# Fitting a nanobody to a mixed-charge site on a subtilisin inhibitor domain

A surface that mixes acids, bases and neutral polar groups is an awkward thing to bind. Polar groups give up water when they are buried and need new partners in return, and a charge that suits one neighbor may repel the next. That is the problem posed by this site on a subtilisin inhibitor domain-containing protein from Actinomycetes, where strands, loops and a helical stretch meet.

The target sequence: MKKLIATLVTVVLSAGPAGTVHGAEAEPTAPGATPAITDLTLTLEHPESTTTDKREVTLSCDPPGGGHPTPAKACQELSARKGQFTQEAPGRVCTMEYAPVIAEAKGRWKGKATSFKREYDNNCKLHAHTGAIFEF

The starting binder, a 115-residue nanobody: QVQLVESGGALVQPGGSLRLSCAASGFSVRLAIKRWYRQAPGKEREWVAGMPKKSDETSYEDSVKGRFTISRDDARNTVYLQMNSLKPEDTAVYYCNVDVGRDYWGQGTQVTVSS

Predicted structure:
Amino acid sequence: MKKLIATLVTVVLSAGPAGTVHGAEAEPTAPGATPAITDLTLTLEHPESTTTDKREVTLSCDPPGGGHPTPAKACQELSARKGQFTQEAPGRVCTMEYAPVIAEAKGRWKGKATSFKREYDNNCKLHAHTGAIFEF
Amino acid sequence: QVQLVESGGALVQPGGSLRLSCAASGFSVRLAIKRWYRQAPGKEREWVAGMPKKSDETSYEDSVKGRFTISRDDARNTVYLQMNSLKPEDTAVYYCNVDVGRDYWGQGTQVTVSS
């Protein structure tokens, strides 16, 4: 889903002349008071597919949203992992089939720029390491 | 041997309805992540609807919410997409996609909404 269509967000700017504080101009310096932006682009690509198979979704958190099929679950899991997209697999049994998938994330998590890219041998390995975050 | 066969694509008028089917073999649809994608000419394939494994939970792309419904029939091992209130912008090849450890795709079925 393109968030560009959320055109209703005509933020009301004129809350009166709040005293000459520069709080509206740049939120990057206000520690803890700044809403922590999570705005990620998540990509899956299957480089050995005989057809083009590249998928991309957006994910926002707090509140969960974007084009991800299950944004609340993905946000919950990413938060539980403290912003890590992958973690050690718990020894889950996967087939040894080689059907590689490349998972990539770019954007911000809780205000911090983040970048992730990793190849997995198959979707079972992908899901074992990344859970719902790359389940699309 | 996994196979997915879509059917049900047709030419319909705006406002019409259509039901797509994806007959699966070689795995149980209940145990797969199940999705519908679509691809309009000259555009990238985009996700439309999904249903997780072992769940009746459903999710939808914003422009189809309230109009499209994904479902499954475990006895027939088939995934469906009910499409109501069709619009010209719904014109695309619709693909069934499943994940059972790797992705499998059907051949696609053409839906054309002509005004």
């Amino acid at each position: 889903m393109k968030k560009l269509i959320a055109t209703l967000v005509t933020v009301v700017l004129s809350a009166g002349p709040a005293g000459t504080v520069h709080g509206a101009e740049a939120e990057p310096t206000a520690p803890g008071a700044t809403p922590a932006i999570t705005d990620l682009t998540l990509t899956l690509e299957h480089p050995e597919s005989t057809t083009t198979d590249k998928r991309e979704v957006t994910l926002s958190c707090d509140p969960p949203g974007g084009g991800h099929p299950t944004p609340a679950k993905a946000c919950q899991e990413l938060s539980a992992r403290k912003g890590q997209f992958t973690q050690e697999a718990p020894g889950r049994v996967c087939t040894m089939e080689y059907a590689p998938v490349i998972a990539e994330a770019k954007g911000r998590w809780k205000g911090k720029a983040t970048s992730f890219k990793r190849e997995y041998d198959n979707n079972c390995k992908l899901h074992a390491h990344t859970g719902a975050i790359f389940e699309f | 041997q996994v196979q997915l066969v879509e059917s049900g694509g047709a030419l319909v008028q705006p406002g019409g309805s259509l039901r797509l089917s994806c007959a699966a073999s070689g795995f149980s649809v209940r145990l797969a992540i199940k999705r519908w994608y679509r691809q309009a000419p000259g555009k990238e394939r985009e996700w439309v609807a999904g249903m997780p494994k072992k769940s009746d939970e459903t999710s939808y792309e914003d422009s189809v919410k309230g109009r499209f419904t994904i479902s499954r029939d475990d006895a027939r091992n088939t995934v469906y997409l009910q499409m109501n209130s069709l619009k010209p912008e719904d014109t695309a090849v619709y693909y069934c996609n499943v994940d059972v450890g790797r992705d499998y795709w059907g051949q696609g079925t053409q839906v054309t909404v002509s005004s």

All structures and changes in binding described here come from computation, with nothing measured at the bench. Residues are numbered sequentially along each chain, without an antibody numbering scheme. Each candidate makes one substitution in the baseline, the best design up to that point, and is compared with it.

## CDR3 and the target's Glu97 loop

The first candidate changes the binder's arginine 102 to asparagine, and predicted affinity falls. In the baseline, this CDR3 arginine lies against the target's Glu97 and Ala99 and forms a salt bridge with Glu97. Asparagine offers only a hydrogen bond to Glu97. The whole binder also shifts, gaining some contacts but losing those from its Arg35, Trp47 and Trp105 to the target's Phe136, Pro69 and Asp53, respectively.

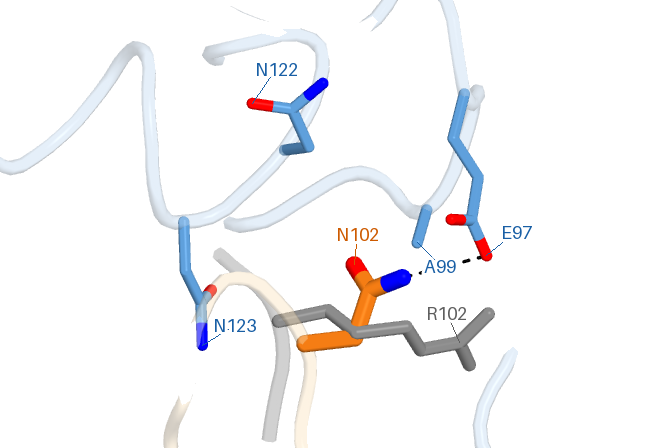
Arginine 102 to asparagine near the target's Glu97, Ala99, Asn122 and Asn123, with the old side chain in gray, the new one in orange and target residues in blue. Only one of the repeated predictions is pictured each time, with dashes for its possible hydrogen bonds; a bond that most other predictions lack is treated as absent in the text.

Changing arginine 102 to methionine leaves predicted affinity about the same, so the baseline stays. Methionine cannot form a salt bridge, but it still rests against both Glu97 and Ala99. This suggests that the length of the side chain matters more than its charge, although the binder again shifts and trades contacts elsewhere, which blurs the comparison.

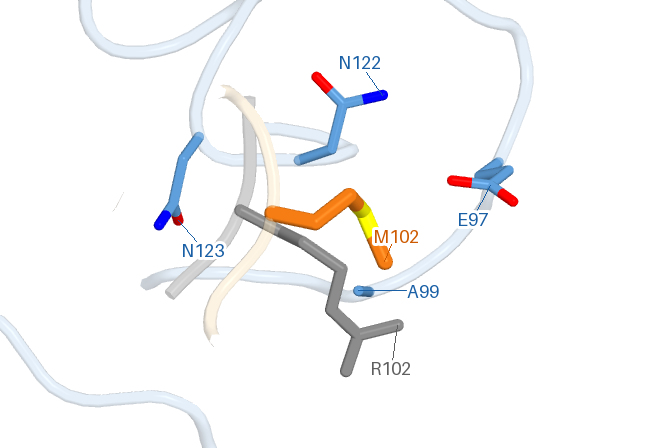
Arginine 102 to methionine, with the target's Glu97, Ala99, Asn122 and Asn123.

With arginine 102 to histidine, predicted affinity drops. Histidine touches Glu97 and hydrogen-bonds to it but, like asparagine, loses Ala99. The likeliest reading is that this position needs a long, flexible side chain that spans both target residues. Arg102 stays.

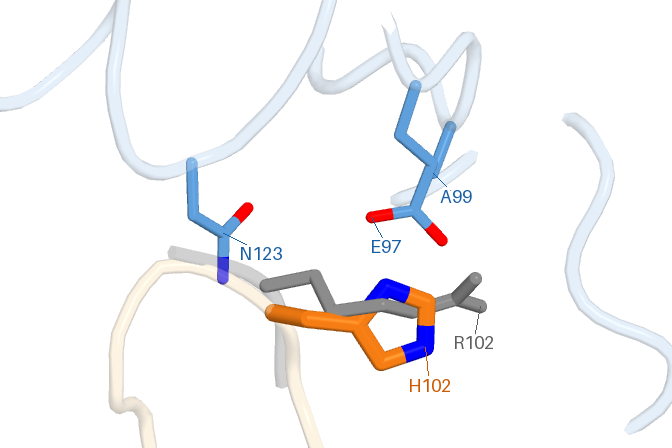
Arginine 102 to histidine beside the target's Glu97, Ala99 and Asn123.

## CDR3 around the target's Arg55

Substituting aspartate 103 to serine makes predicted affinity fall steeply. The binder's Asp103 hydrogen-bonds to the target's His46 and Asn123 and forms a salt bridge with Arg55, tying strand and helix together despite the like charge of the target's Asp53 nearby. Serine is shorter and neutral, and probably cannot serve all those partners. The variant has no reliably modelled binding position.

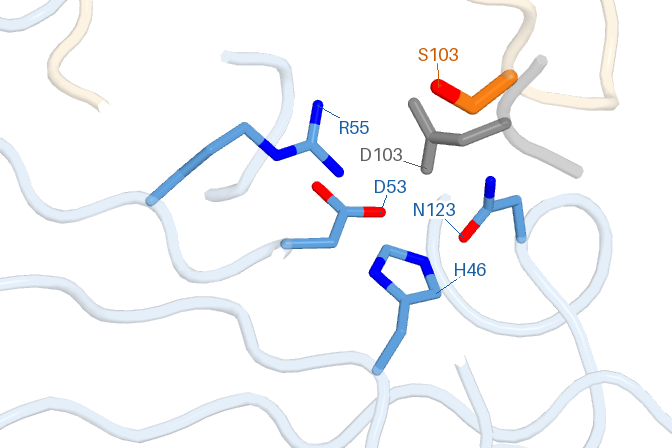
Aspartate 103 to serine among the target's His46, Asp53, Arg55 and Asn123.

Predicted affinity also falls a long way for aspartate 103 to glutamine, and the placement of the binder is again uncertain. An amide can hydrogen-bond, but this one sits farther from the backbone and has no charge to offer Arg55. Any relief from the repulsion with Asp53 seems too small to compensate.

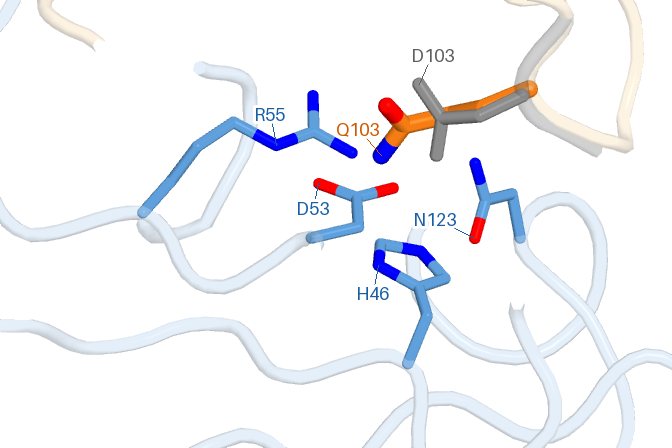
Aspartate 103 to glutamine, with the variant laid onto the baseline's pose near the target's His46, Asp53, Arg55 and Asn123.

Elsewhere in CDR3, asparagine 97 to aspartate brings a large fall in predicted affinity. The binder's Asn97 only grazes the target's Arg55. An acid near an arginine looks attractive on paper, yet no dependable complex emerges. The contacts do not explain this, though an extra negative charge might disturb a loop that already carries Asp99 and Asp103.

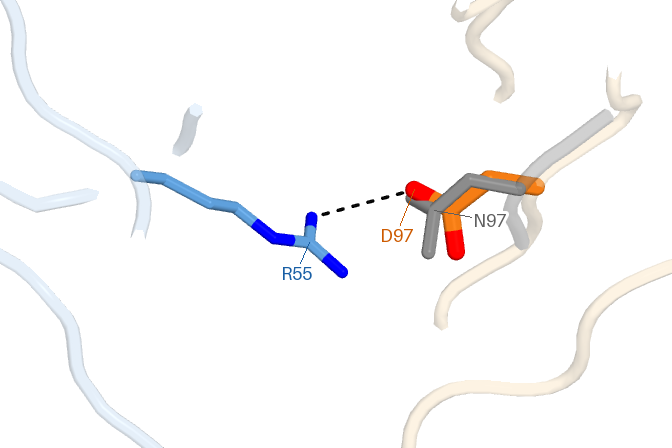
Asparagine 97 to aspartate next to the target's Arg55.

## The helix edge and the Pro69 loop

When the substitution is glycine 101 to serine, predicted affinity rises. The binder's Gly101 uses its backbone to hydrogen-bond with the backbones of the target's Asn123 and Cys124. Serine keeps the bond to Asn123, loses the one to Cys124 and adds a hydrogen bond to the target's Glu97. A small hydroxyl plausibly reaches a polar partner without crowding the helix, and serine may also make CDR3 less floppy. This candidate becomes the baseline.

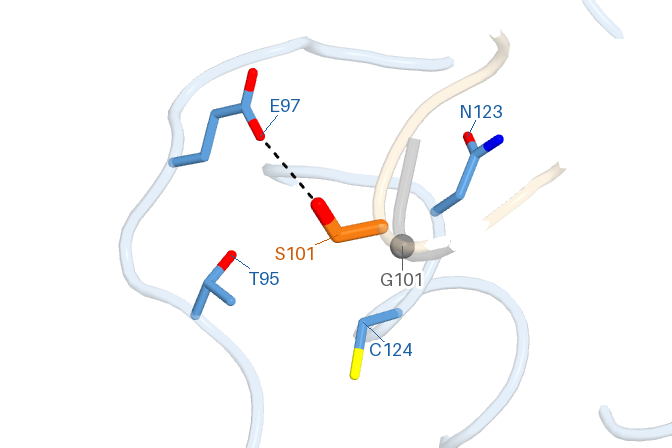
Glycine 101 to serine, with the target's Thr95, Glu97, Asn123 and Cys124.

In CDR2, serine 59 to asparagine raises predicted affinity. Ser59 hydrogen-bonds to the backbone of the target's Pro69 in the starting design, but in the current baseline it merely brushes Pro69 and Thr70. Asparagine settles against Thr70, so its extra length probably closes a small gap while remaining polar enough for a loop surface. Asn59 joins Ser101 in the baseline.

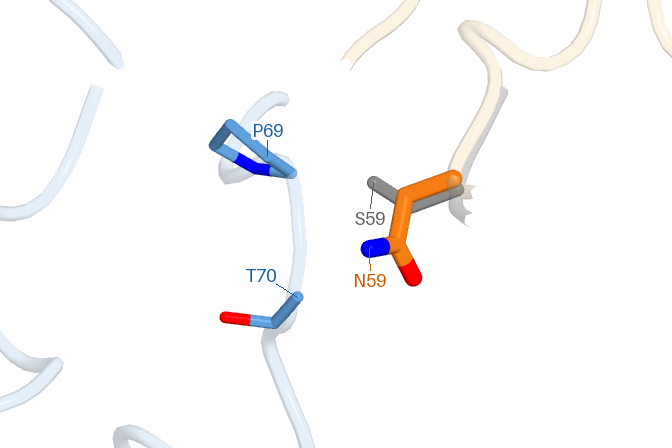
Serine 59 to asparagine beside the target's Pro69 and Thr70.

## Side chains along CDR3

On this baseline, aspartate 103 to glutamate sends predicted affinity sharply down. Glutamate keeps the negative charge and adds just one methylene, yet the binder no longer finds a convincing position. Charge alone is evidently insufficient. The carboxylate probably has to sit at aspartate's distance from the backbone to meet the target's His46, Arg55 and Asn123 together.

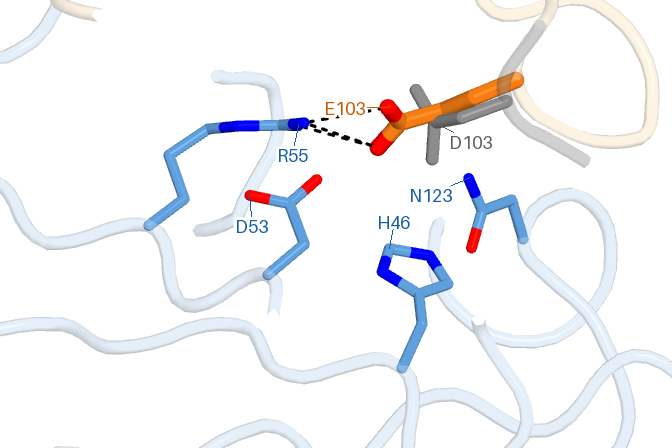
Aspartate 103 to glutamate among the target's His46, Asp53, Arg55 and Asn123.

For aspartate 103 to glycine, predicted affinity falls far below the baseline. Removing the side chain removes the group that engages His46, Arg55 and Asn123, and the modelled complex becomes unreliable. Extra backbone freedom appears to be no replacement.

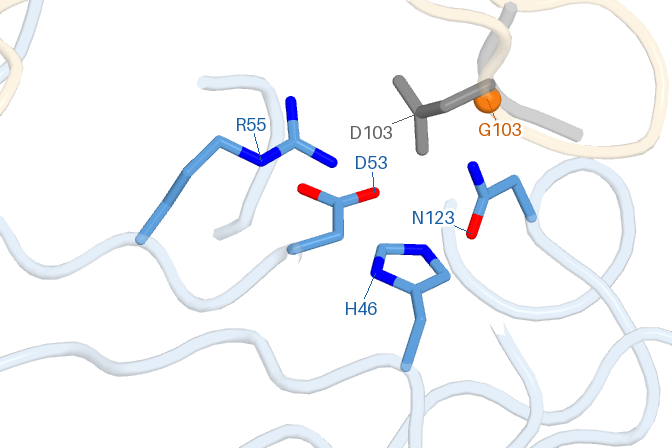
Aspartate 103 to glycine, with the target's His46, Asp53, Arg55 and Asn123.

Predicted affinity holds roughly steady with valine 100 to asparagine. Neither side chain makes lasting contact with the target, which likely explains why a polar group serves as well as a greasy one. The baseline keeps Val100.

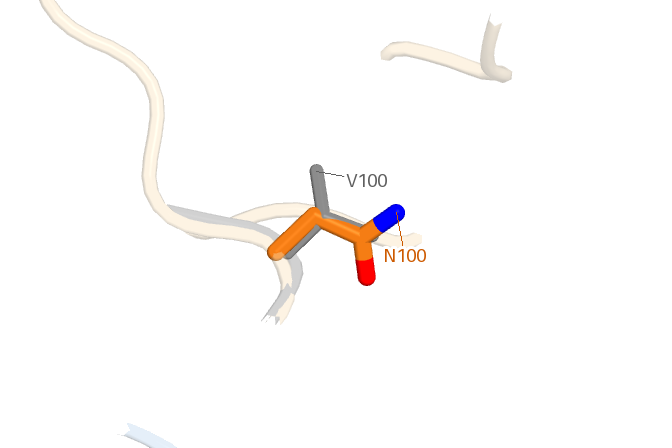
Valine 100 to asparagine, with no target residue close enough to be drawn.

## CDR1 and CDR2

In CDR1, isoleucine 33 to leucine lowers predicted affinity. Both isomers lie against the target's His127 and Glu135, so the contacts do not account for the difference. Isoleucine branches closer to the backbone and may fill the space better, but that is conjecture. Ile33 stays.

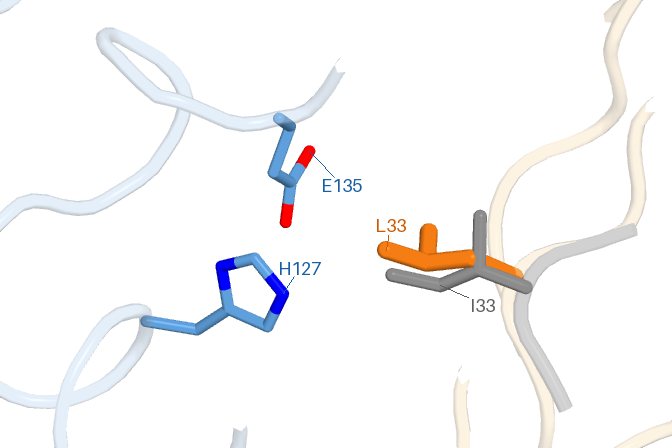
Isoleucine 33 to leucine against the target's His127 and Glu135.

Changing lysine 53 to serine in CDR2 makes little difference to predicted affinity. The binder's Lys53 sits near the like charge of the target's Arg92, while serine has no persistent target contact. Removing the repulsion may achieve little because water screens it and no attraction takes its place. Lys53 is retained.

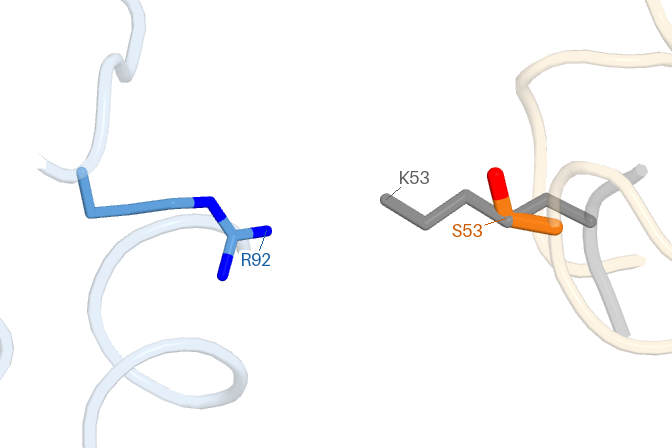
Lysine 53 to serine near the target's Arg92.

## Positions in CDR3 and CDR2

A large drop in predicted affinity follows aspartate 99 to valine. The binder's Asp99 rests against the target's Asn123 and hydrogen-bonds to both Asn123 and His127 on the helix. Valine is similar in size, but its side chain cannot accept hydrogen bonds and would probably leave those groups without a partner. This candidate cannot be placed on the target with confidence.

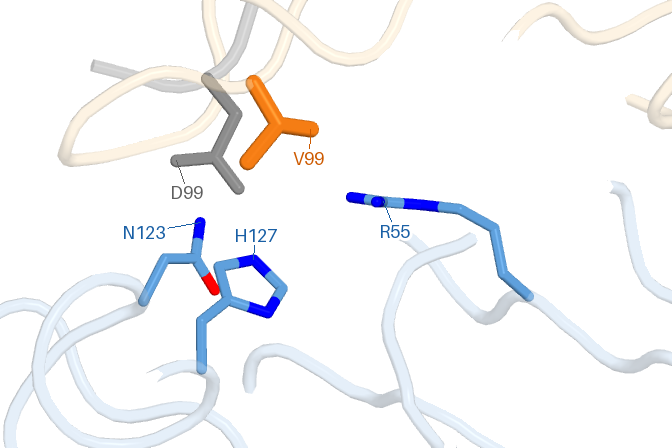
Aspartate 99 to valine, with the target's Arg55, Asn123 and His127.

The CDR2 substitution proline 52 to alanine makes predicted affinity fall heavily. Neither residue touches the target consistently, so direct contacts offer no explanation. Proline restricts the backbone, and it may hold CDR2 in a shape that suits the rest of the interface.

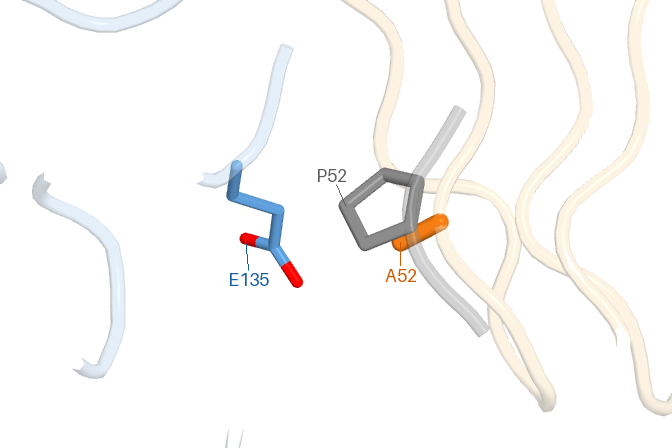
Proline 52 to alanine near the target's Glu135.

With aspartate 103 to phenylalanine, predicted affinity plunges. A bulky nonpolar ring replaces the carboxylate that meets the target's His46, Arg55 and Asn123, and no trustworthy binding arrangement results. As with the other replacements here, the likely cause is the loss of a short acid that fits this polar cluster.

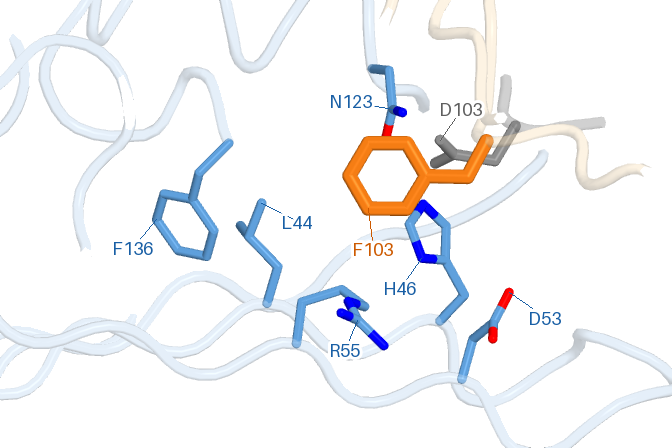
Aspartate 103 to phenylalanine among the target's Leu44, His46, Asp53, Arg55, Asn123 and Phe136.

## The assembled interface

The best design carries two substitutions, glycine 101 to serine and serine 59 to asparagine. Its predicted affinity is far above that of the starting nanobody, although the modelled interface is only moderately confident. In this complex Ser101 hydrogen-bonds to the target's Thr95 instead of Glu97, so its exact partner is uncertain.

The final sequence: QVQLVESGGALVQPGGSLRLSCAASGFSVRLAIKRWYRQAPGKEREWVAGMPKKSDETNYEDSVKGRFTISRDDARNTVYLQMNSLKPEDTAVYYCNVDVSRDYWGQGTQVTVSS

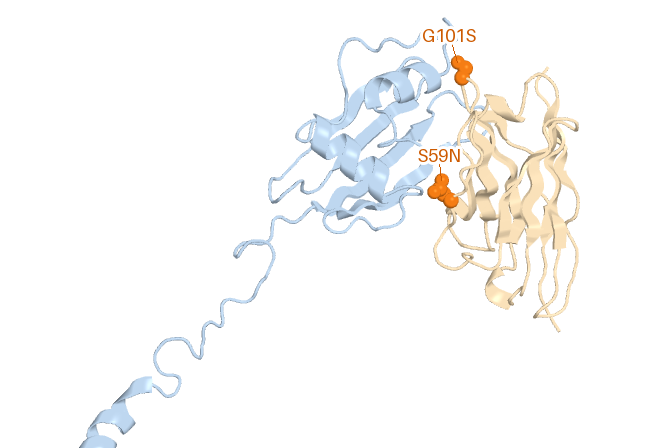
The whole final complex, with the target in pale blue, the binder in pale orange and the side chains that differ from the start as orange spheres.

## What this target wants from a binder

The predictions favor an interface anchored by CDR3 aspartates. The binder's Asp103 meets the target's His46, Arg55 and Asn123, and no replacement tried comes close, even glutamate. Asp99 supplies hydrogen-bond acceptors to Asn123 and His127. Between them, the predictions prefer a small hydroxyl at 101 and a long side chain at 102, either arginine or methionine, that reaches the target's Glu97 and Ala99.

Around that core, they favor the binder's Asn59 against the target's Thr70, Ile33 against His127 and Glu135, and proline at 52. The binder's Arg35, Tyr37, Trp47 and Trp105 contact the target's Phe136, Arg55, Pro69 and Asp53, respectively, though none is tested by substitution. Binder positions 53 and 100 tolerate the changes tried.

The predictions argue against altering the length or charge of Asp103, putting a nonpolar valine at 99, shortening the side chain at 102 or adding an acid at 97. They also discourage two changes that look harmless from contacts alone: leucine at 33 and alanine at 52.